Interviewer: A leucine near the start of the target chain lies against both the framework and CDR1 of our nanobody. The target is an ABC transporter ATPase from Saprospiraceae, possibly just one domain.

The target sequence is: MRNLLAFPDESRVWIYQADRPFEDGDIPKINADIESFCTQWTSHNHELKAIGGVMHDLFVVLVVDETNSSASGCSIDKSVSFVKSLELKYGRKLLERNNVAWLDQDEQLQITPLACLKAVVESGRVKMDTRVFDNLVTTRKDYISRWTVPLGESWMKRFVK

The starting nanobody, numbered sequentially along its chain, is: QVQLQESGGGLVEAGGSLRLSCLGSGLRSGFYEMGWFRQAPGKEREFVASIEWKGSGTNYADSVKGRFTISRDNAKNTVYLQMSSLKPEDTAVYYCAGFFPYLGVVWGQGTQVTVSS

This is the structural model for those sequences.
């Protein structure tokens, strides 16, 4: 996933969190499938640029520069169809939002069912300043600055009140 | 832990030059790109330049093309921003950013550049 930093601020971002981490042996294959998809996605429209990759062994991230394209209306349908193909090929659920990913004190990624988030906060394992992954960010600008945010500044805080 | 540390900021007269350095520590394996952003007081952080860690790809914001040059020394884990023909509007805090496979984006603490007229 190269050249992310140079993409326009308004570039569209899709983040798909797997139900569990990908196998290490699969990650190069998934990244190759993502690269192939991005190439085909933009091959008929030179105004489109797309990149993607696996992040944290857990997320499929896609970034599309649609700022100069008149054909942007089909982008989400194509990304969802591709992600469904990854689910089948690699045996993961990528379209469900049942889990919260967060960084512990050692900056190691942890996964907690959303339904259990309140209990994990009450136990002290997660605090209001714990950084959580906000997979609802939609722009490259927000992806590079707000993909992780303190729990207390996130939409997820309502599930612990 | 990957950490980024900027240096080389300071006060410089308009038309002058300055070289920023970004030293990475904990860079053990694969990374995608590194670059520079800047933020003037009361403004949003904006892209300045980036460089791929593999290959020779570079990118520049239009406002700095032809005046700024990004480069790297992989043996020293360091990215440089050579700034020339500096203007007062280049005054900002300059942040190093790195994009890494397992960490996402990592930010440095910033270094102040002030260009006097």
């Amino acid at each position: 996933m190269r050249n992310l930093l140079a993409f326009p601020d308004e570039s569209r971002v899709w983040i798909y969190q797997a139900d569990r981490p990908f196998e290490d042996g699969d990650i190069p294959k998934i990244n190759a499938d993502i690269e192939s998809f991005c190439t085909q996605w933009t091959s008929h429209n030179h105004e489109l640029k797309a990149i993607g990759g696996v992040m944290h062994d857990l997320f499929v991230v896609l970034v599309v520069d649609e700022t100069n394209s008149s054909a942007s209306g089909c982008s989400i349908d194509k990304s969802v169809s591709f992600v469904k193909s990854l689910e089948l090929k690699y045996g993961r659920k990528l379209l469900e939002r049942n889990n919260v990913a967060w960084l512990d004190q050692d900056e190691q990624l942890q996964i907690t069912p959303l339904a259990c988030l309140k209990a994990v906060v009450e136990s002290g394992r997660v605090k209001m300043d714990t950084r959580v992954f906000d997979n609802l960010v939609t722009t490259r600008k927000d992806y590079i600055s707000r993909w992780t945010v303190p729990l207390g500044e996130s939409w997820m805080k309502r599930f612990v009140k | 832990q990957v950490q980024l540390q900027e240096s080389g900021g300071g006060l410089v007269e308009a038309g002058g030059s300055l070289r920023l350095s970004c030293l990475g520590s904990g860079l053990r394996s694969g990374f995608y790109e590194m670059g520079w952003f800047r933020q003037a007081p009361g403004k949003e952080r904006e892209f300045v330049a980036s460089i791929e860690w593999k290959g020779s790809g570079t990118n520049y914001a239009d406002s700095v093309k032809g005046r700024f040059t990004i480069s790297r020394d992989n043996a020293k884990n360091t990215v440089y921003l050579q700034m020339s023909s500096l203007k007062p509007e280049d005054t900002a805090v300059y942040y190093c950013a790195g994009f890494f496979p397992y960490l996402g984006v990592v930010w440095g603490q910033g270094t102040q550049v002030t260009v006097s007229s």

How do they meet?

Designer: That leucine, Leu5, touches the binder's Glu33, Phe37 and Phe47. The binder's Trp107 rests on target Ile144, and CDR3 reaches target Met55 and His56. All structures and outcomes here come from a prediction model, so real binding may differ.

Interviewer: The first step is Ala97Arg in CDR3, where the alanine grazes target Leu5. Does binding survive intact?

Designer: No, it is predicted to weaken sharply. The model cannot place the variant reliably. A long, charged side chain probably has no room beside this hydrophobic patch.

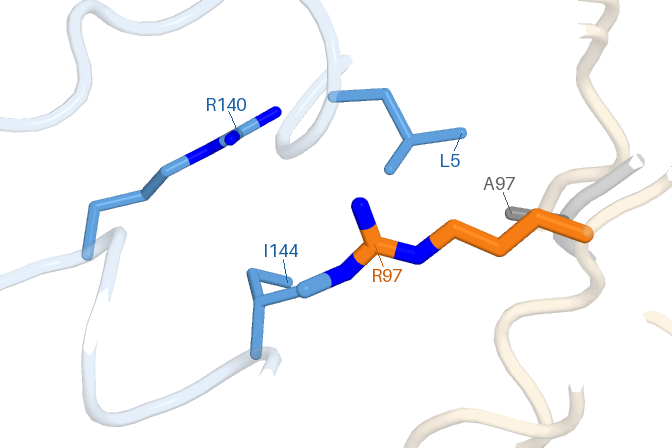
Ala97Arg near target Leu5, Arg140 and Ile144, with the old side chain gray, the new one orange and target residues blue. Throughout, dashed lines are the polar contacts of just the one model drawn; the text goes by what most predictions agree on, which may be fewer bonds.

Interviewer: The binder's Phe99, also in CDR3, rests against target Met1, Leu4 and Met55. Is Phe99Leu a gain, a loss or neutral?

Designer: Neutral, by the prediction. Leucine keeps the Leu4 contact but leaves both methionines, suggesting that a smaller hydrophobic group can suffice. Phenylalanine stays.

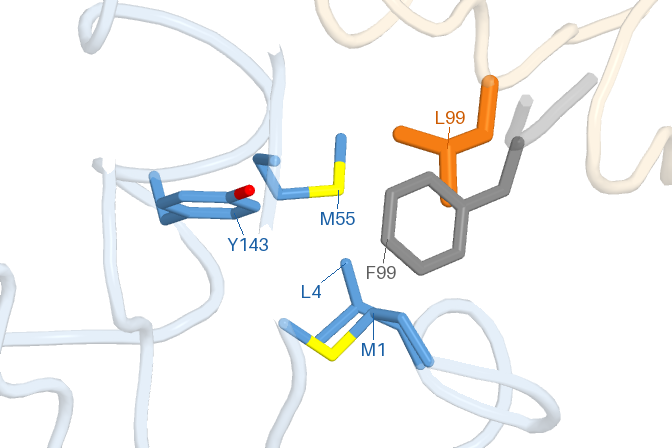
Phe99Leu with target Met1, Leu4, Met55 and Tyr143.

Interviewer: Gly35 in CDR1 just brushes target Leu5. Is Gly35Gln an upgrade or a downgrade?

Designer: A large predicted downgrade, with no dependable binding arrangement. Having no side chain, glycine probably leaves space for Leu5 that glutamine would occupy.

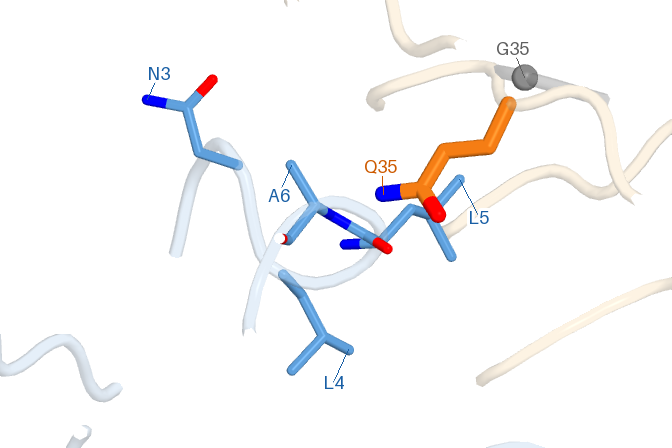
Gly35Gln, laid onto the earlier design's pose, with target Asn3, Leu4, Leu5 and Ala6.

Interviewer: Glu52 in CDR2 hydrogen-bonds to target Asn3. Is complex formation favored or disfavored by Glu52His?

Designer: Disfavored in the model, which leaves the docking uncertain. Histidine may lack the reach or negative charge that suits Asn3 and the neighboring target Arg2.

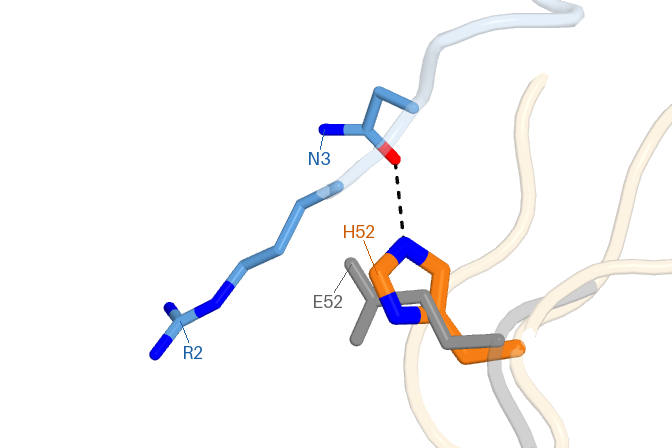
Glu52His beside target Arg2 and Asn3.

Interviewer: Val105 in CDR3 leans on target Ile144. What would you anticipate from Val105Ile?

Designer: A steep decline in predicted binding, and no trustworthy placement. Isoleucine is only one carbon larger, so I infer a very tight fit.

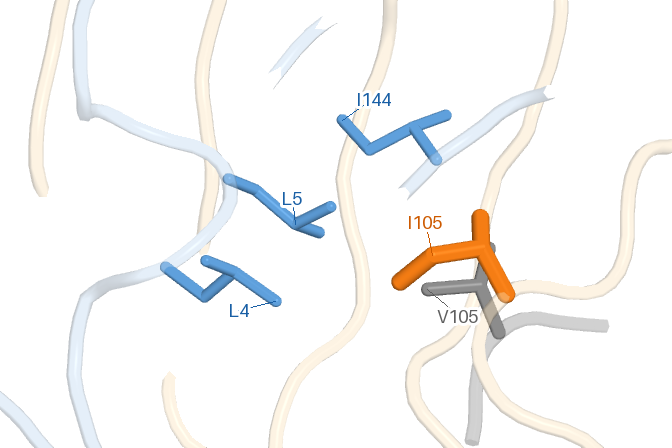
Val105Ile with target Leu4, Leu5 and Ile144.

Interviewer: Phe99Gly removes the binder's ring from target Met1, Leu4 and Met55. Is that worse than the running best, still the starting design?

Designer: Yes, it is predicted to be worse, and the model settles on no convincing complex. Leucine preserves some hydrophobic contact here, whereas glycine presumably leaves a gap.

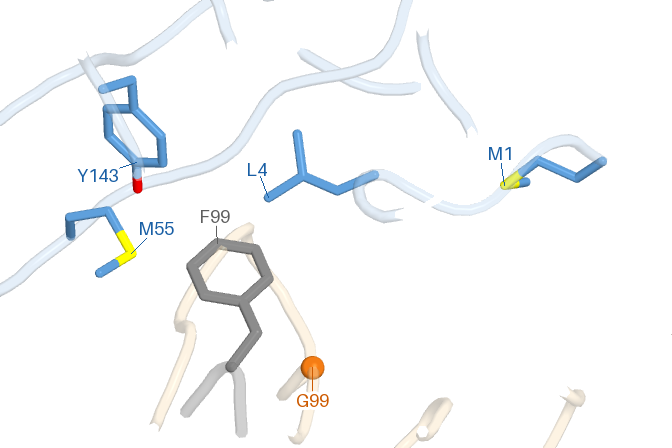
Phe99Gly with target Met1, Leu4, Met55 and Tyr143.

Interviewer: Tyr102 in CDR3 hydrogen-bonds through its backbone to target His56. Does binding survive Tyr102Arg?

Designer: Yes, and the prediction improves greatly. Arginine keeps that bond and forms salt bridges with target Asp24 and Asp57, although the binder's Glu52 loses its bond to Asn3. A positive charge plausibly suits this acidic edge. This becomes the running best.

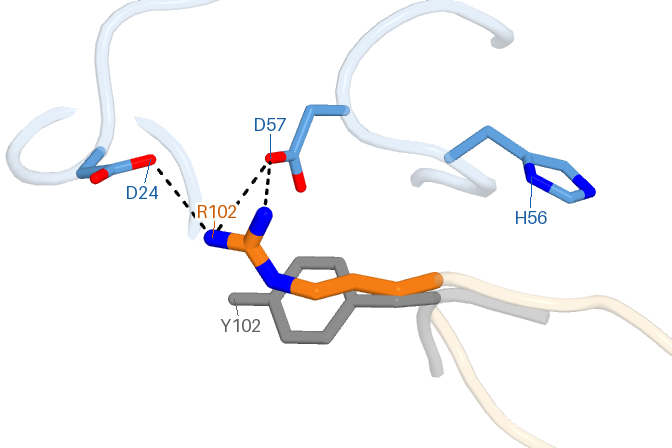
Tyr102Arg with target Asp24, His56 and Asp57.

Interviewer: Next door, the binder's Pro101 shares a backbone-to-backbone hydrogen bond with target His56. How would you label Pro101Ser?

Designer: A predicted loss. Serine makes no lasting contact with the target. Proline restricts backbone rotation and may hold the loop in a shape that meets His56.

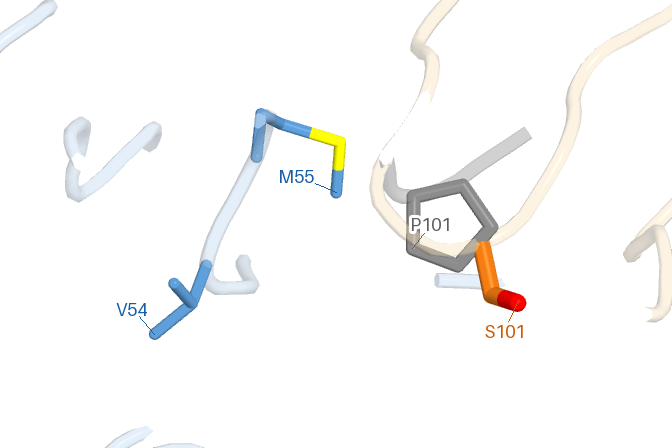
Pro101Ser beside target Val54 and Met55.

Interviewer: Val105Phe puts a ring where the binder's valine meets target Ile144. Upgrade or downgrade?

Designer: A large downgrade in the model. Phenylalanine reaches target Leu4, Leu5 and Tyr143 as well as Ile144, but touching more need not mean fitting better. As with isoleucine, the added bulk may keep the surrounding surfaces from seating properly.

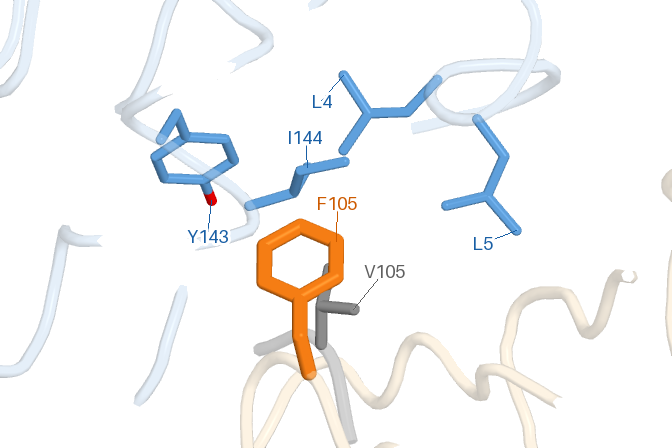
Val105Phe among target Leu4, Leu5, Tyr143 and Ile144.

Interviewer: Leu103 in CDR3 only skims target His56. Does Leu103Ile favor or disfavor the complex?

Designer: It favors it, according to the prediction. Isoleucine hardly touches His56 either, but the binder's Pro101 now nestles against target Met55, while its Tyr32 leaves Met1. Branching close to the backbone may adjust the loop's shape. The substitution joins Arg102 in the running best.

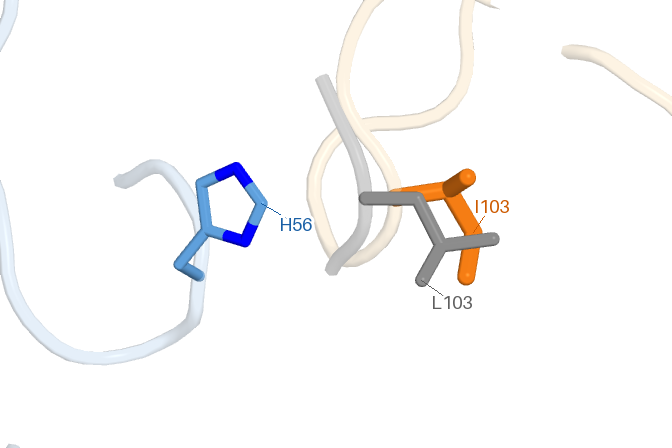
Leu103Ile beside target His56.

Interviewer: The binder's Pro101 now has both the Met55 contact and the His56 backbone bond. What do you anticipate from Pro101Ser in this setting?

Designer: A severe predicted decline. Serine only brushes target Val54 and Met55. The bonding to His56 rearranges around the backbones of the binder's Arg102 and Ile103, apparently without compensating. Proline may matter more now that it also supplies hydrophobic contact.

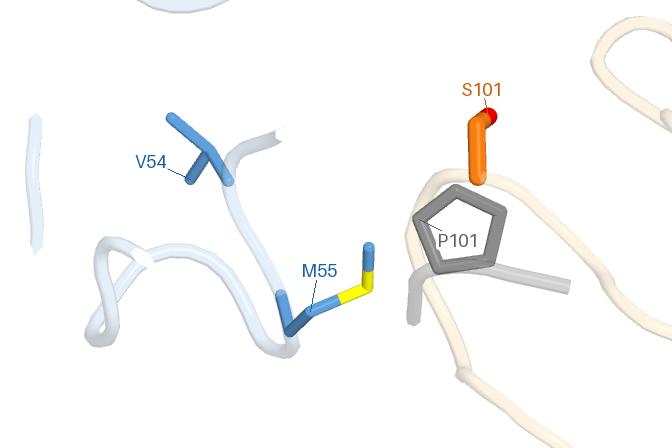
Pro101Ser in the Ile103 background, with target Val54 and Met55.

Interviewer: Phe99Tyr adds a hydroxyl to the binder's ring against target Met1, Leu4 and Met55. Is it worse than the running best?

Designer: Yes, the model rates it worse. Tyrosine keeps those contacts and hydrogen-bonds to the Met1 backbone. The binder's Glu33 and Ile103 also gain hydrogen bonds, but its Pro101 comes off Met55. Accommodating the polar group may shift the loop at the expense of hydrophobic fit.

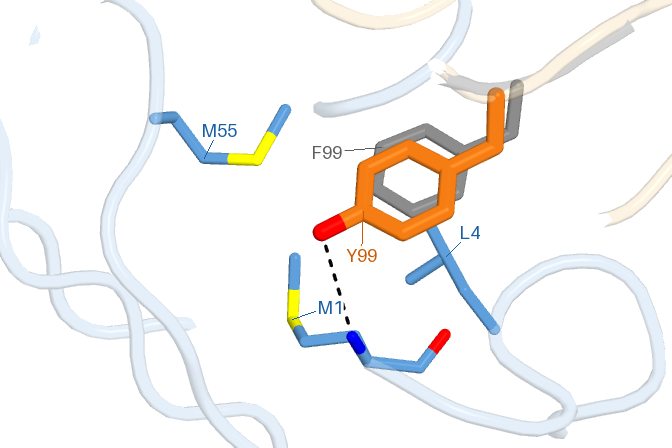
Phe99Tyr with target Met1, Leu4 and Met55.

Interviewer: Glu33 in CDR1 lies against target Asn3 and Leu5 and hydrogen-bonds to the backbone of Leu4 and Leu5. Does binding survive Glu33Leu?

Designer: No, it is expected to weaken drastically, and no credible arrangement emerges. Leucine might seem a match for the target's leucines, but it cannot accept hydrogen bonds from their backbone, which is probably the glutamate's main role.

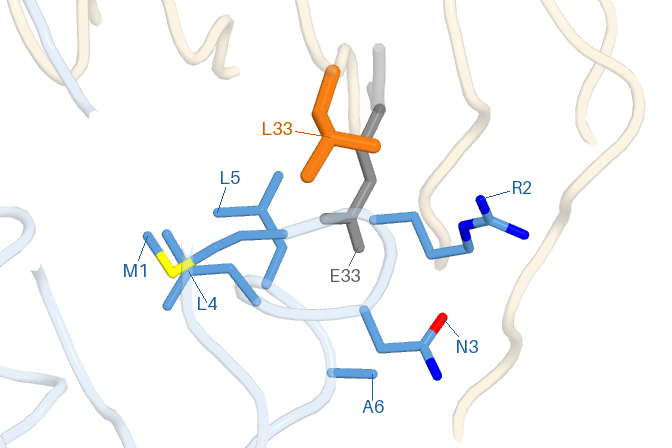
Glu33Leu beside the target stretch from Met1 to Ala6.

Interviewer: Phe100 in CDR3 has no persistent contact with the target. Is Phe100Asp a gain, a loss or neutral?

Designer: A predicted gain. Aspartate makes no lasting contact either, and the binder's Arg102 loses its salt bridge to target Asp57, so the contacts don't explain it. An effect on the loop itself is possible. Asp100 goes into the running best.

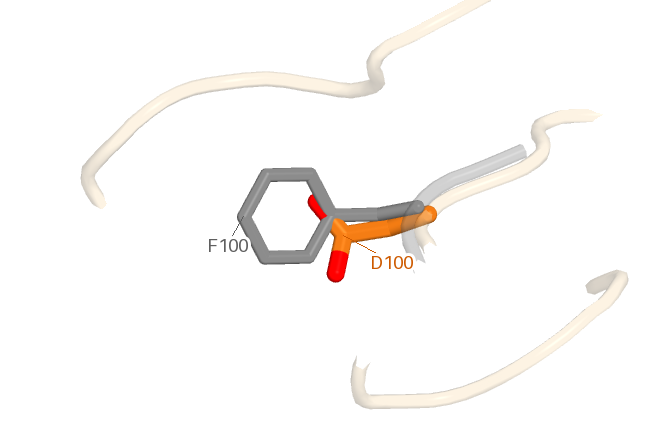
Phe100Asp, with no target residue close enough to be drawn.

Interviewer: Pro101Glu replaces the binder's proline, which touches target Met55 and pairs with the His56 backbone. Upgrade or downgrade?

Designer: A downgrade, as modelled. Glutamate keeps both interactions and bonds to the target's Met1 backbone, while the binder's Arg102 bridges to Asp24 and Asp57. However, the binder's Glu44 ends up near the like-charged target Asp9. That repulsion may contribute, though losing proline's rigidity would account for the serine results too.

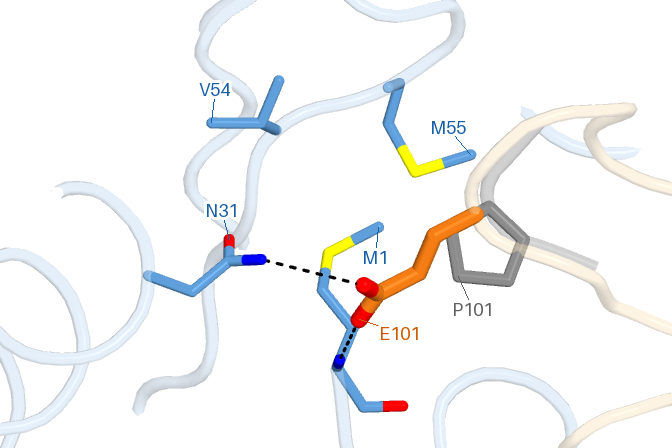
Pro101Glu with target Met1, Asn31, Val54 and Met55.

Interviewer: In this running best, the binder's Phe99 still covers target Met1, Leu4 and Met55. Is the complex favored or disfavored by Phe99Gly here?

Designer: Disfavored, the model says. Glycine holds no stable contact. The binder's Tyr32 moves against Met1 and Arg2, and its Glu33 gains a bond to the Asn3 backbone. But its Glu52 loses a salt bridge to Arg2, Asn59 its bond to Asn3, and Pro101 its contact with Met55. A hydrophobic side chain here seems to help keep the neighbors aligned.

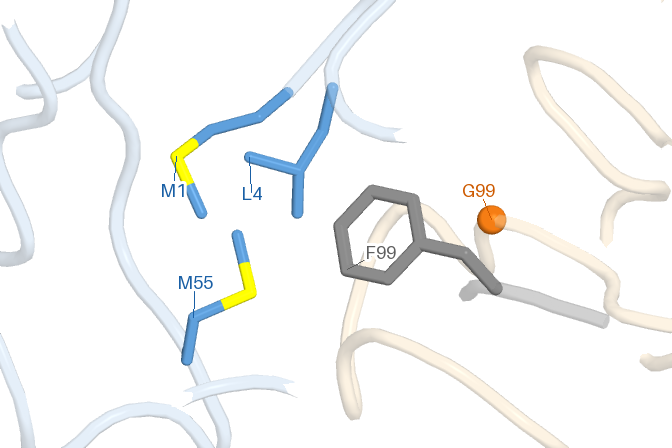
Phe99Gly in the Asp100 background, with target Met1, Leu4 and Met55.

Interviewer: Gly104 in CDR3 lightly touches target His56. What would you expect from Gly104Leu?

Designer: A large decline in computed binding, even though leucine presses against target His56, Phe133 and Thr148. The loop may need glycine's small size, or backbone angles that other residues adopt poorly.

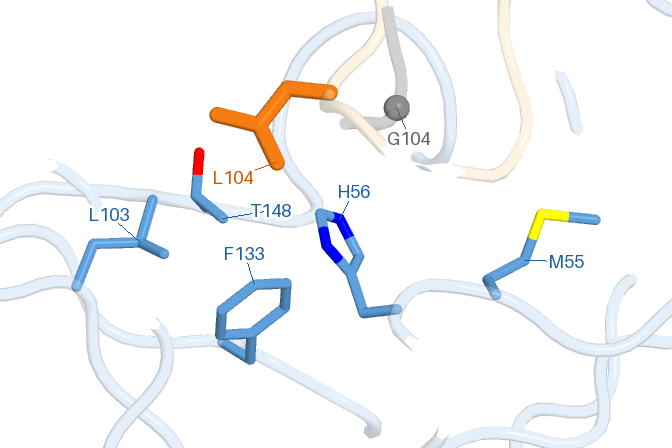
Gly104Leu with target Met55, His56, Phe133 and Thr148.

Interviewer: Tyr32 in CDR1 makes only glancing contact with target Met1 and Arg2. Is Tyr32Ile worse than the running best?

Designer: No, it is predicted to be about equivalent. Isoleucine just grazes Met1, and the binder's Arg102 regains its salt bridge to Asp57 without evident benefit. Position 32 seems peripheral, and tyrosine stays.

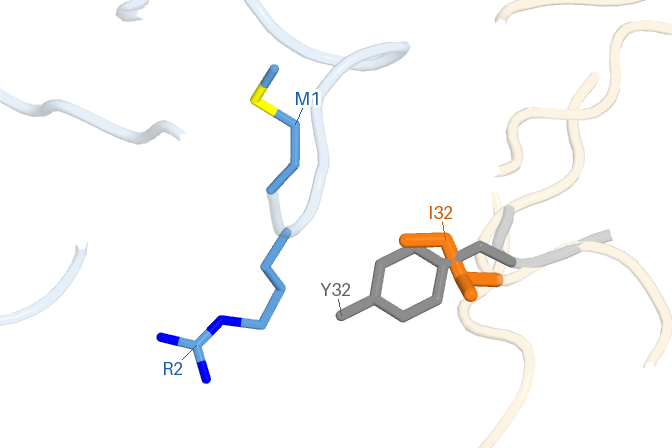
Tyr32Ile beside target Met1 and Arg2.

Interviewer: Which design comes out best overall?

Designer: The one carrying Phe100Asp, Tyr102Arg and Leu103Ile. Its modelled interface is confident, and it is predicted to bind far better than the start.

Its sequence is: QVQLQESGGGLVEAGGSLRLSCLGSGLRSGFYEMGWFRQAPGKEREFVASIEWKGSGTNYADSVKGRFTISRDNAKNTVYLQMSSLKPEDTAVYYCAGFDPRIGVVWGQGTQVTVSS

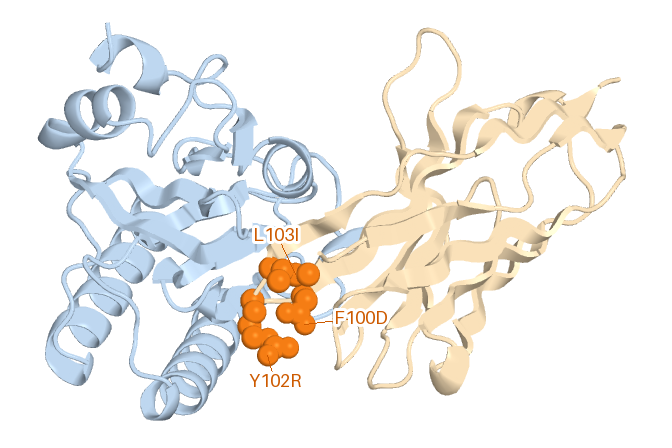
The whole final complex, with the target pale blue, the binder pale orange and side chains that differ from the start as orange spheres.

Interviewer: What does this target want from a binder?

Designer: The predictions favor polar partners along the start of the target chain. The binder's Glu33 bonds to the Leu4 and Leu5 backbone, Glu52 pairs with Arg2, and Asn59 bonds to Asn3. They also favor hydrophobic cover, with the binder's Phe37 and Phe47 on Leu5, and Phe37, Val105 and Trp107 on Ile144. At the edge, its Glu44 pairs with target Lys141. Of these, only positions 33, 52 and 105 are tested by substitution.

In CDR3, the model prefers phenylalanine or leucine at 99 against target Leu4, and proline at 101 against Met55 and His56. It favors arginine at 102, although those salt bridges come and go, and only the backbone bond to His56 remains in the final complex. Aspartate at 100 and isoleucine at 103 appear to help indirectly.

The predictions argue against added bulk at binder positions 35, 97, 104 and 105, against glycine or tyrosine at 99, and against giving up Glu33, Glu52 or Pro101. They favor preserving the close fit and backbone hydrogen bonds over simply adding contacts.